Side-chain swaps in a nanobody against a SnoaL-like polyketide cyclase

Target, a SnoaL-like polyketide cyclase from Bacillales: MSTMEQKKVETITAFIEDVANRHVLEKTDQFFVPQMIEAFTDRRFTVDEILVQGEKVIARMFMTAVHAGHFAGNPPTGKTVKATQFREFRVIDGKIIEHHGWFDTATLLPQIKA

Starting nanobody: QVQLQESGGGLVQPGGSLRLSCAASGTTVSNKSMGWYRQAPGKERELVASIFRYNITYYAESVEGRFTISRDNVKNTLYLQMNSLKPEDTAMYYCRDFKTDSWGQGTQVTVSS

This is the structural model for those sequences.
């Protein structure tokens, strides 16, 4: 991995994992963002793997959270969940100009069944 | 004992400009991730702009093209140049060092006609 690619990896990891940035990330989540925020508290994001190709950066990452509200027809369970997300970033001319995220709800929903 | 002190806020007309400064002591601004956040009354604090270790930047969509984050390593100071100010930019602005999770006390920016 080139030095430029390593800098992108470090930057995107810092962007994702800082809890003060979670609301910035959540604005571009493509699935049930208002319902997710209401239902899952103590949300933390961690990077699992990052791939860099040119201006694009793809992160596989995890959200850990507490199921504390209604979600997808399930009442709160108090359980800790771990949901996989993929997130795409574009980094152009030294600037993060775009990012979007997609949650894997297929593995999230069984974790909150009563 | 990291200390961050914001300054440069004030009252300004729509379309005007301000430059915020964040003087750091007990740490350096060079080669680290830092950011500017703002909080309007009754709202949660939100990220406005970040600069990361390798000078890669991020800007919130609402300020893109109008605000510029930068730093002066000699003066050990982080800046936010704010141009084309709008009433919705009215807020208390805070400087933050990401590594130490240190915040300044803030500087008020008020944009009103």
């Amino acid at each position: 991995m080139s030095t430029m690619e390593q800098k992108k990896v470090e930057t995107i990891t810092a962007f994702i994992e800082d809890v003060a940035n979670r609301h910035v990330l959540e604005k571009t989540d493509q699935f049930f963002v208002p319902q997710m925020i209401e239902a899952f508290t103590d949300r933390r994001f961690t990077v699992d793997e990052i791939l860099v190709q040119g201006e694009k950066v793809i992160a596989r990452m995890f959200m850990t959270a507490v199921h504390a509200g209604h979600f997808a027809g399930n009442p709160p369970t108090g359980k800790t969940v771990k949901a996989t997300q993929f997130r795409e970033f574009r980094v152009i001319d030294g600037k993060i100009i775009e990012h979007h995220g997609w949650f894997d709800t297929a593995t999230l929903l069984p974790q909150i069944k009563a | 004992q990291v200390q961050l002190q914001e300054s440069g806020g004030g009252l300004v007309q729509p379309g005007g400009s301000l430059r915020l400064s964040c003087a750091a002591s007990g740490t350096t601004v060079s080669n680290k991730s830092m950011g500017w956040y703002r909080q309007a009354p009754g709202k949660e604090r939100e990220l406005v702009a970040s600069i990361f270790r390798y000078n890669i930047t991020y800007y919130a969509e609402s300020v893109e093209g109008r605000f510029t984050i930068s730093r002066d390593n000699v003066k050990n100071t982080l800046y936010l140049q704010m141009n084309s100010l709008k009433p919705e930019d009215t807020a208390m602005y805070y400087c933050r060092d990401f590594k130490t999770d240190s915040w300044g006390q803030g500087t008020q920016v008020t944009v009103s006609s």

The site combined a helical face of the target, including Lys7, Glu10, Thr11, Ala14 and Phe15, with a loop and strand at Gly94, Lys95 and Ile96. The nanobody met it through CDR2, with further contacts from the framework and CDR3. Residues are numbered sequentially along each chain, not by an antibody scheme.

All structures and binding effects here were computed, and none was measured. Each candidate carried swaps in the nanobody and was compared with the template, the best design up to that point.

The first candidate changed Tyr54 to Ser and Ile56 to Val, both in CDR2, and ranked far worse. Tyr54 had rested against target Lys7 and Glu10 and hydrogen-bonded to the latter, while Ile56 lay against target Lys8, Thr11, Gly94 and Lys95. No reliable pose emerged. Both swaps shortened side chains and probably left gaps, but their effects could not be separated.

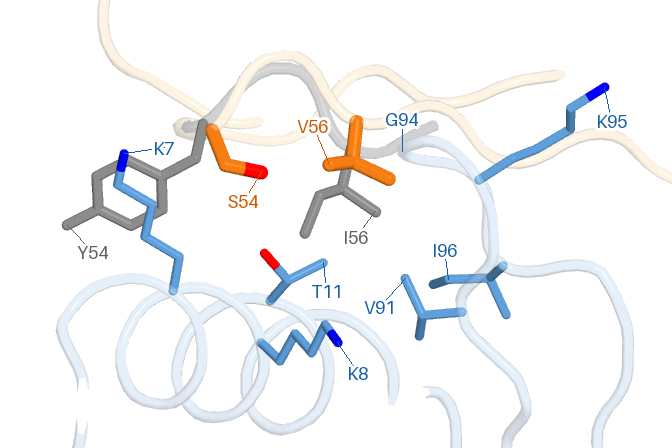
Tyr54 to Ser and Ile56 to Val overlaid on the template's pose near target Lys7, Thr11 and Gly94, with old side chains gray, new ones orange and target residues blue. Each close-up shows one of several predicted models, with close polar atoms joined by dashes; a bond that most other predictions lack is treated as absent in the text.

Swapping Tyr58 to Arg in CDR2 sharply decreased predicted affinity. The tyrosine had covered target Phe15, Val24 and Ile96, and the arginine variant could not be placed with confidence. A flexible, charged side chain was probably a poor substitute for a ring on this hydrophobic patch.

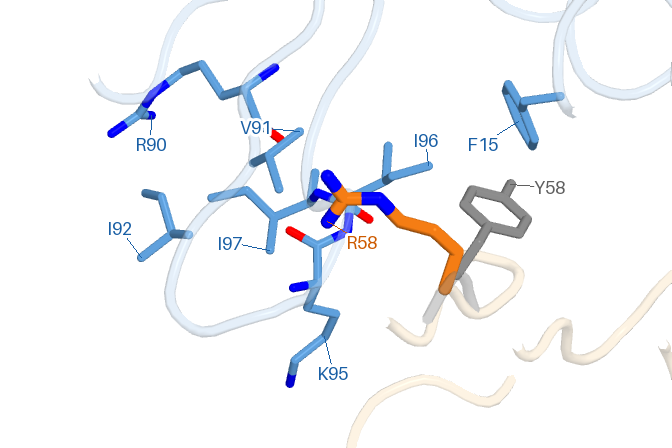
Tyr58 to Arg overlaid on the template's pose, beside target Phe15 and Ile96.

Tyr54 to Trp together with Thr57 to Val, also in CDR2, outperformed the template in silico. Tryptophan kept the packing on target Lys7 and Glu10 and the hydrogen bond to Glu10. Valine preserved the backbone pairing with target Gly94 and Ile96, trading threonine's additional bond to Gly94 for contact with Lys95, whose long carbon stem can suit a nonpolar neighbor. Binder Ile56 left Lys95, and binder Leu47 gained a backbone hydrogen bond with target His23. Neither swap could be credited alone, and both entered the template.

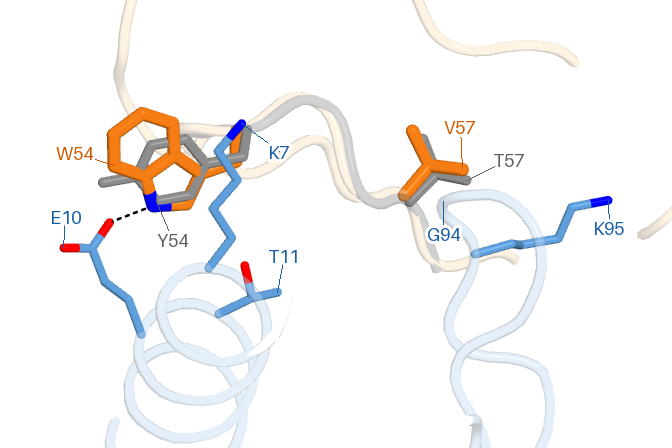
Tyr54 to Trp and Thr57 to Val, with target Lys7, Glu10, Gly94 and Lys95.

With Phe52 to Pro and Val57 to Phe, the next candidate ranked far worse. Phe52, in CDR2, had sat on target Thr11, Ala14 and Phe15, and Val57 had paired with the target's backbone. The variant had no dependable pose. Proline removed a broad ring and may have distorted CDR2, while Phe57 added bulk beside the pairing.

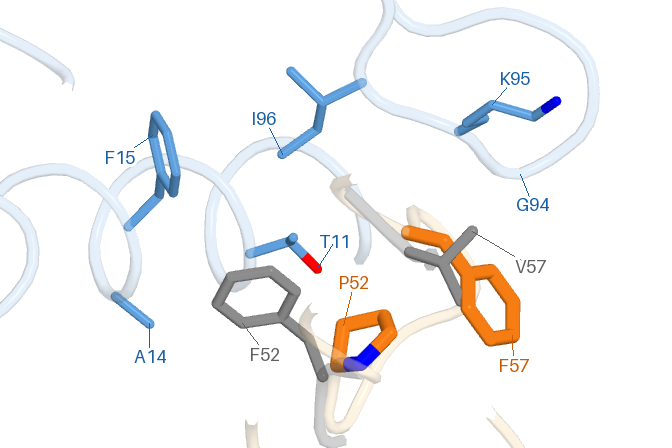
Phe52 to Pro and Val57 to Phe overlaid on the template's pose, near target Ala14, Phe15 and Lys95.

Trp54 to Lys was expected to reduce affinity greatly. No convincing complex was predicted. Although lysine might have paired with target Glu10, it gave up the ring's flat surface and brought a positive charge near target Lys7, either of which could explain the loss.

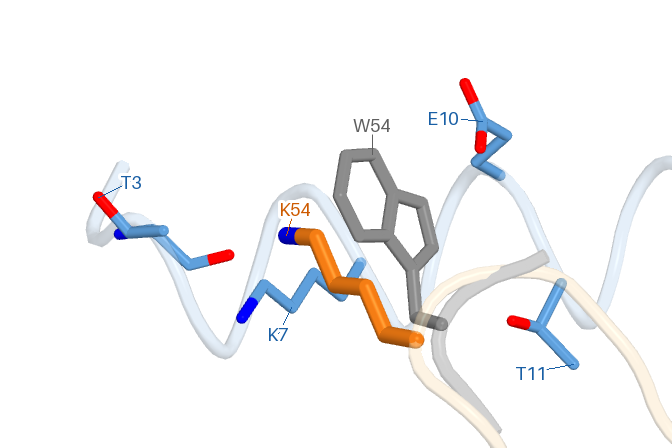
Trp54 to Lys overlaid on the template's pose, beside target Lys7 and Glu10.

Arg53 to Gly in CDR2, combined with a return of Val57 to Thr, underperformed badly in silico. Arg53 had formed a salt bridge with target Glu10, and the variant's placement was uncertain. Because the starting design had accommodated Thr57, suspicion fell mainly on glycine, which removed the charge and could loosen the loop.

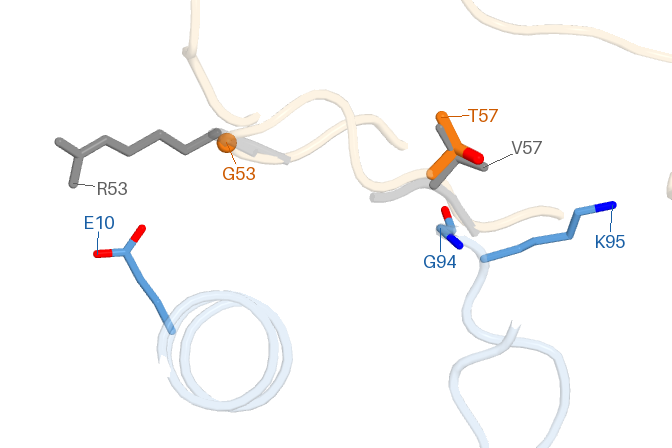
Arg53 to Gly and Val57 to Thr overlaid on the template's pose, with target Glu10, Gly94 and Lys95.

Predicted affinity decreased steeply when Tyr58 was changed to Val. This variant also lacked a trustworthy pose. Valine is hydrophobic but short, so the patch around target Phe15 and Ile96 seemed to need the reach and shape of a ring as well as a nonpolar surface.

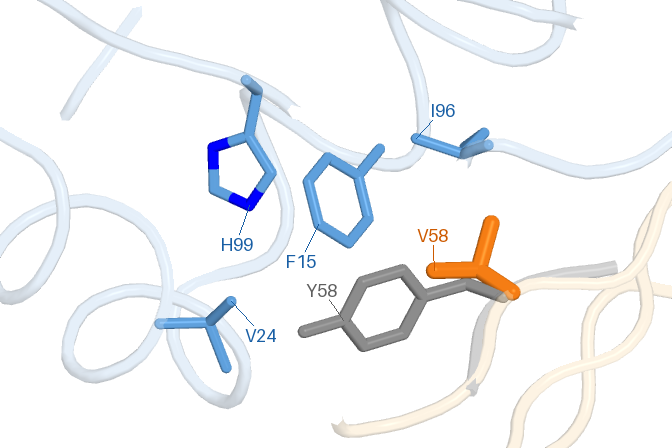
Tyr58 to Val overlaid on the template's pose, near target Phe15, Val24 and Ile96.

Phe52 to Ile, made alone, ranked far worse. No well-defined binding mode remained. Isoleucine kept the hydrophobic character, but its branched shape presumably could not span target Thr11, Ala14 and Phe15 as the flat ring had.

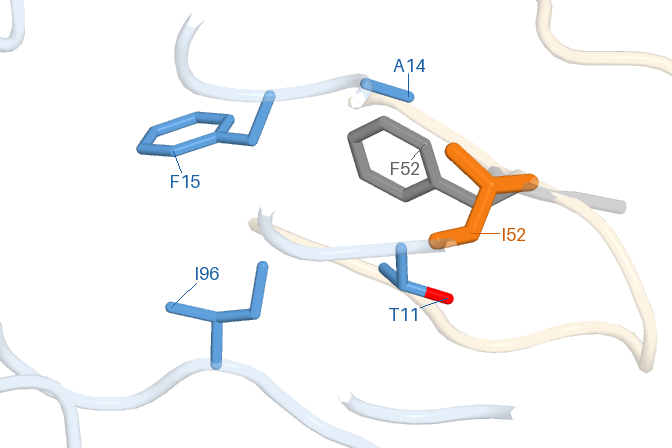
Phe52 to Ile overlaid on the template's pose, facing target Thr11, Ala14 and Phe15.

Changing Tyr59 to His in CDR2 left predicted affinity about level. Tyrosine had leaned on target Lys95, whereas histidine made no lasting contact, and the salt bridge from binder Glu64 to Lys95 also disappeared. Those contacts seemed dispensable in this setting. The template kept Tyr59.

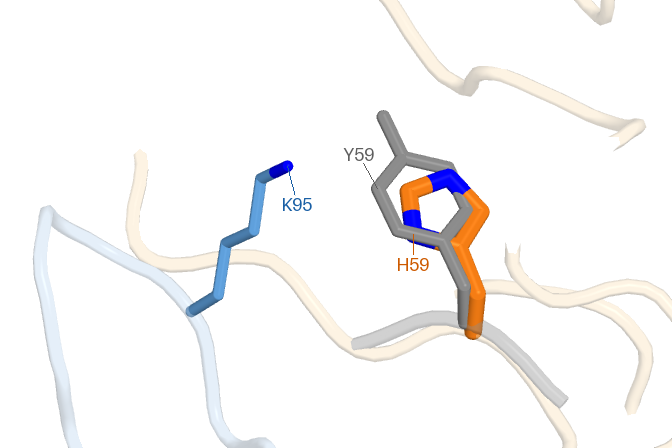
Tyr59 to His, next to target Lys95.

Ser33 to Asn, in CDR1, was expected to enhance affinity. Both residues only grazed target Ala14, so the direct contact did not explain the gain. Elsewhere, binder Leu47 and Phe52 picked up target Val19, and binder Ile56 regained Lys95. Binder Tyr37 let go of target Ala20 and Asn21, and Leu47 left target Val24. The benefit may have come from this resettling around Val19. Asn33 was carried forward.

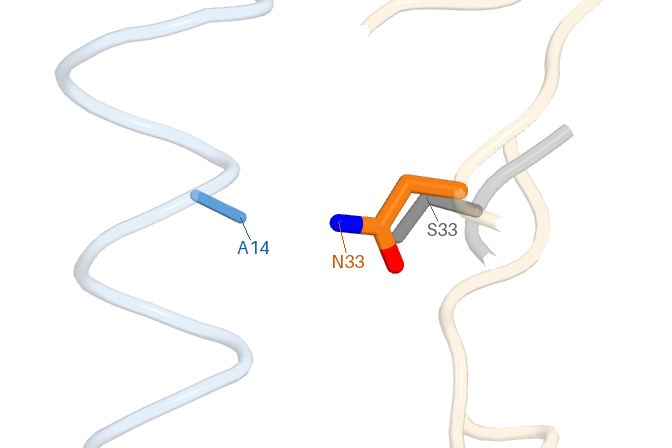
Ser33 to Asn, beside target Ala14.

A candidate pairing Val57 to Phe with Tyr59 to Trp ranked worse. Phe57 maintained the backbone bonds to target Gly94 and Ile96 but lost valine's contact with Lys95. Trp59 still touched that lysine, while binder Ile56 no longer did. The larger rings may have fitted less well around it. That a pose survived with Phe57 suggested proline had been the main problem in the earlier pairing.

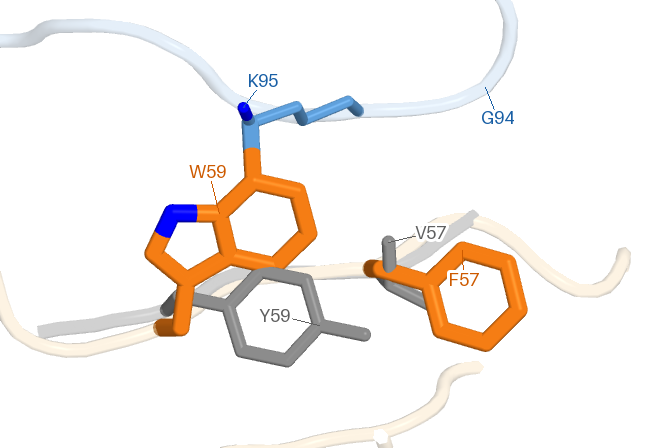
Val57 to Phe and Tyr59 to Trp, with target Gly94 and Lys95.

Predicted affinity increased with Trp54 to Tyr and Asn55 to Asp, both in CDR2. The restored tyrosine made the same contacts with target Lys7 and Glu10 as tryptophan, and Asp55, like asparagine, only brushed target Gly94. The contacts offered no clear explanation, though a negative charge might suit the target lysines in this region. Neither swap was isolated, and the template took both.

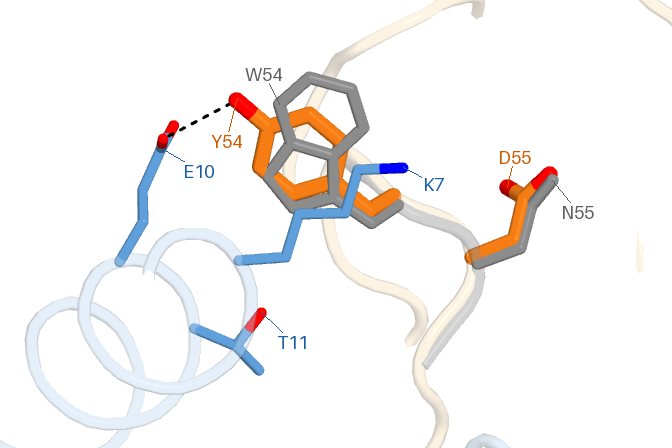
Trp54 to Tyr and Asn55 to Asp, with target Lys7, Glu10 and Thr11.

Tyr59 to Leu underperformed the template in silico. Leucine did not hold the contact with target Lys95. The binder's framework also rearranged: Tyr37 and Leu47 moved from target Val19 back to Asn21 and Val24, and Glu44 lost a salt bridge with target Arg22, while binder Arg96 gained one with target Asp18. Since histidine had left Lys95 without penalty in an earlier template, these wider changes may have mattered more.

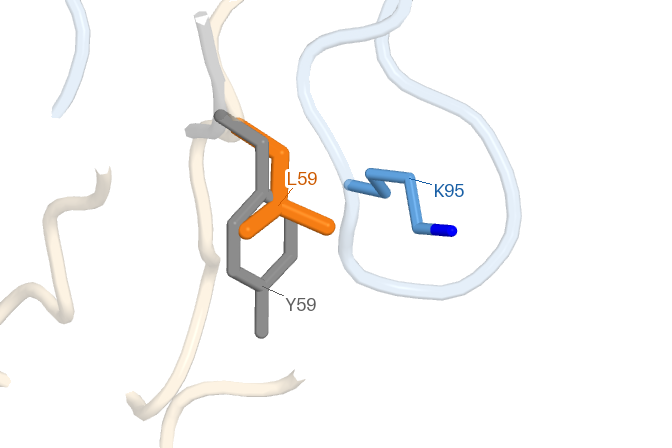
Tyr59 to Leu, next to target Lys95.

Phe52 to Asn with Ile56 to Tyr was expected to reduce affinity severely. Phe52 had by now covered target Val19 as well as Thr11, Ala14 and Phe15, and Ile56 lay against target Thr11, Gly94 and Lys95. The prediction did not settle on a pose. A small polar group on the largely nonpolar helix face, crowding from tyrosine, or both could have been responsible.

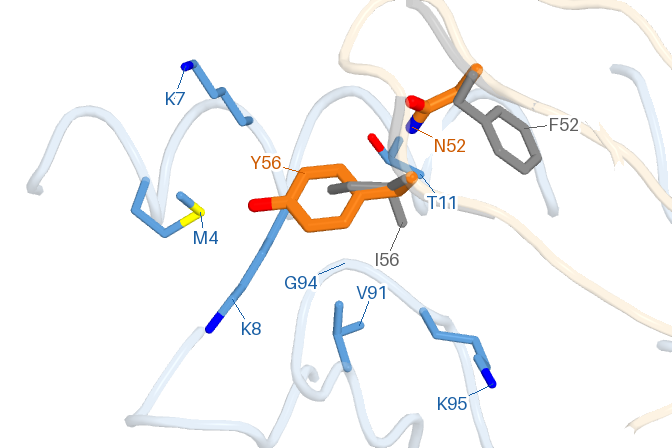
Phe52 to Asn and Ile56 to Tyr overlaid on the template's pose, near target Thr11, Gly94 and Lys95.

Tyr58 to Ser ranked far worse. In this template, the tyrosine lay on target Phe15, His23 and Ile96 and hydrogen-bonded to His23. With serine the nanobody shifted, and the new residue bonded instead to target Gln35 and the backbone of Ala72. The framework contacts with target Val19 and Arg22 were lost. As with arginine and valine, removing the ring appeared to remove an anchor.

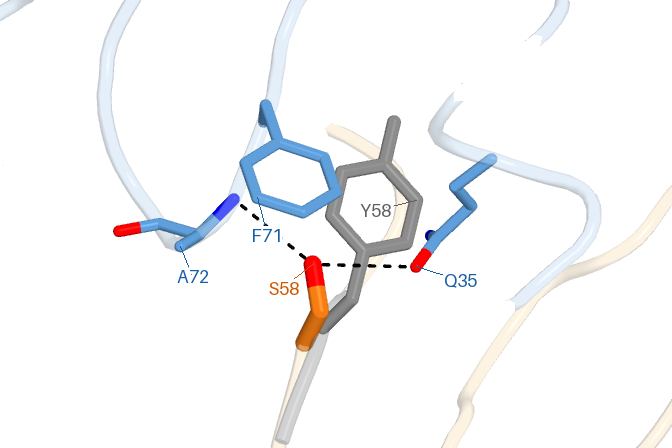
Tyr58 to Ser with the old binder overlaid on the new pose, near target Gln35, Phe71 and Ala72.

For Tyr59 to Ser, predicted affinity decreased. Serine made no stable contact with the target. Much as with leucine, the framework gave up target Val19 and Arg22 in favor of Ala20, Asn21 and Val24. A ring at binder position 59 may therefore have helped set the nanobody's angle, which would also fit the tolerance of histidine.

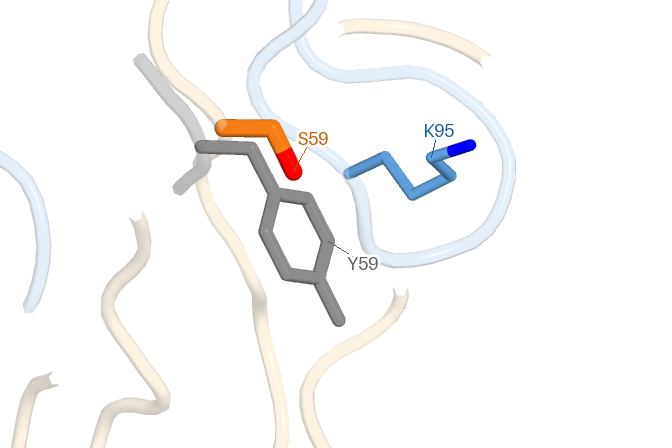
Tyr59 to Ser, next to target Lys95.

Arg53 to Lys plus Tyr54 to Glu underperformed by a wide margin in silico. Both original residues had engaged target Glu10, and no credible pose was found without them. Lysine kept the charge but not arginine's forked hydrogen-bonding group, while glutamate replaced a ring with a charge likely to repel Glu10. Their shares of the loss were unknown.

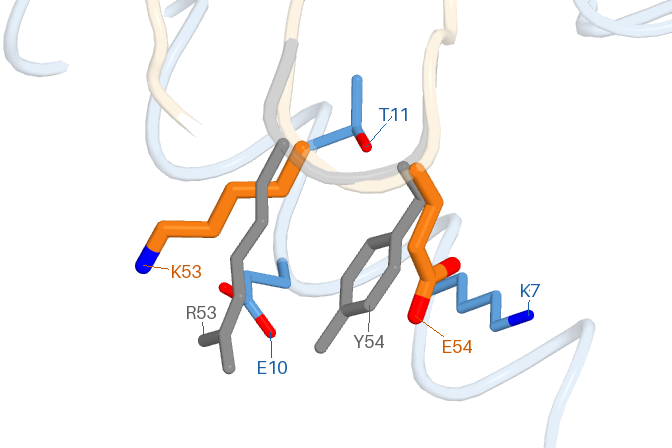
Arg53 to Lys and Tyr54 to Glu overlaid on the template's pose, with target Lys7, Glu10 and Thr11.

Ile56 to Pro, along with Phe98 to Tyr in CDR3, ranked far worse. Ile56 had nestled against target Thr11, Gly94 and Lys95, and Phe98 against target Asp18 and Val19. The variant's position could not be resolved. Proline may have bent the backbone next to the pairing at binder Val57, though the added hydroxyl on Tyr98 could also have interfered.

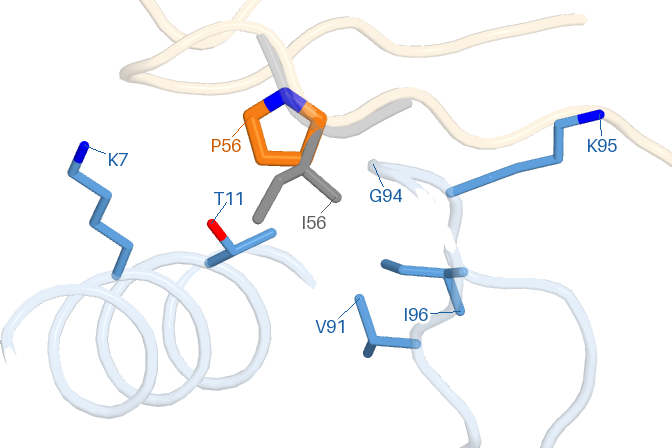
Ile56 to Pro overlaid on the template's pose, near target Thr11, Gly94 and Lys95.

The best design overall was the template established by Trp54 to Tyr and Asn55 to Asp. It differed from the start by Ser33 to Asn, Asn55 to Asp and Thr57 to Val, ranked far better, and had a confidently predicted interface.

Final nanobody: QVQLQESGGGLVQPGGSLRLSCAASGTTVSNKNMGWYRQAPGKERELVASIFRYDIVYYAESVEGRFTISRDNVKNTLYLQMNSLKPEDTAMYYCRDFKTDSWGQGTQVTVSS

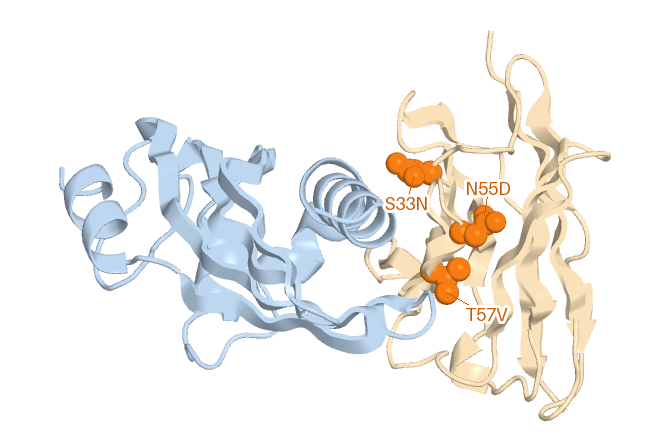
The final complex, with the target pale blue, the binder pale orange and side chains that differ from the start as orange spheres.

The predictions favored an interface carried by CDR2 aromatics: Phe52 over target Thr11, Ala14, Phe15 and Val19, Tyr58 over target Phe15, His23 and Ile96, and a hydrogen-bonding ring, Tyr or Trp, at binder position 54 against target Lys7 and Glu10. They also favored keeping binder Arg53 opposite Glu10 and Ile56 beside target Gly94, although those were changed only in pairs. Binder Val57 paired with the target's backbone and, with Tyr59, touched target Lys95. At the edges, binder Asn33 helped, apparently indirectly, and Asp55 accompanied a gain. The changes to avoid were nonaromatic side chains at binder positions 52, 54, 58 and 59 and, less certainly, proline or glycine in CDR2 and added bulk around target Lys95.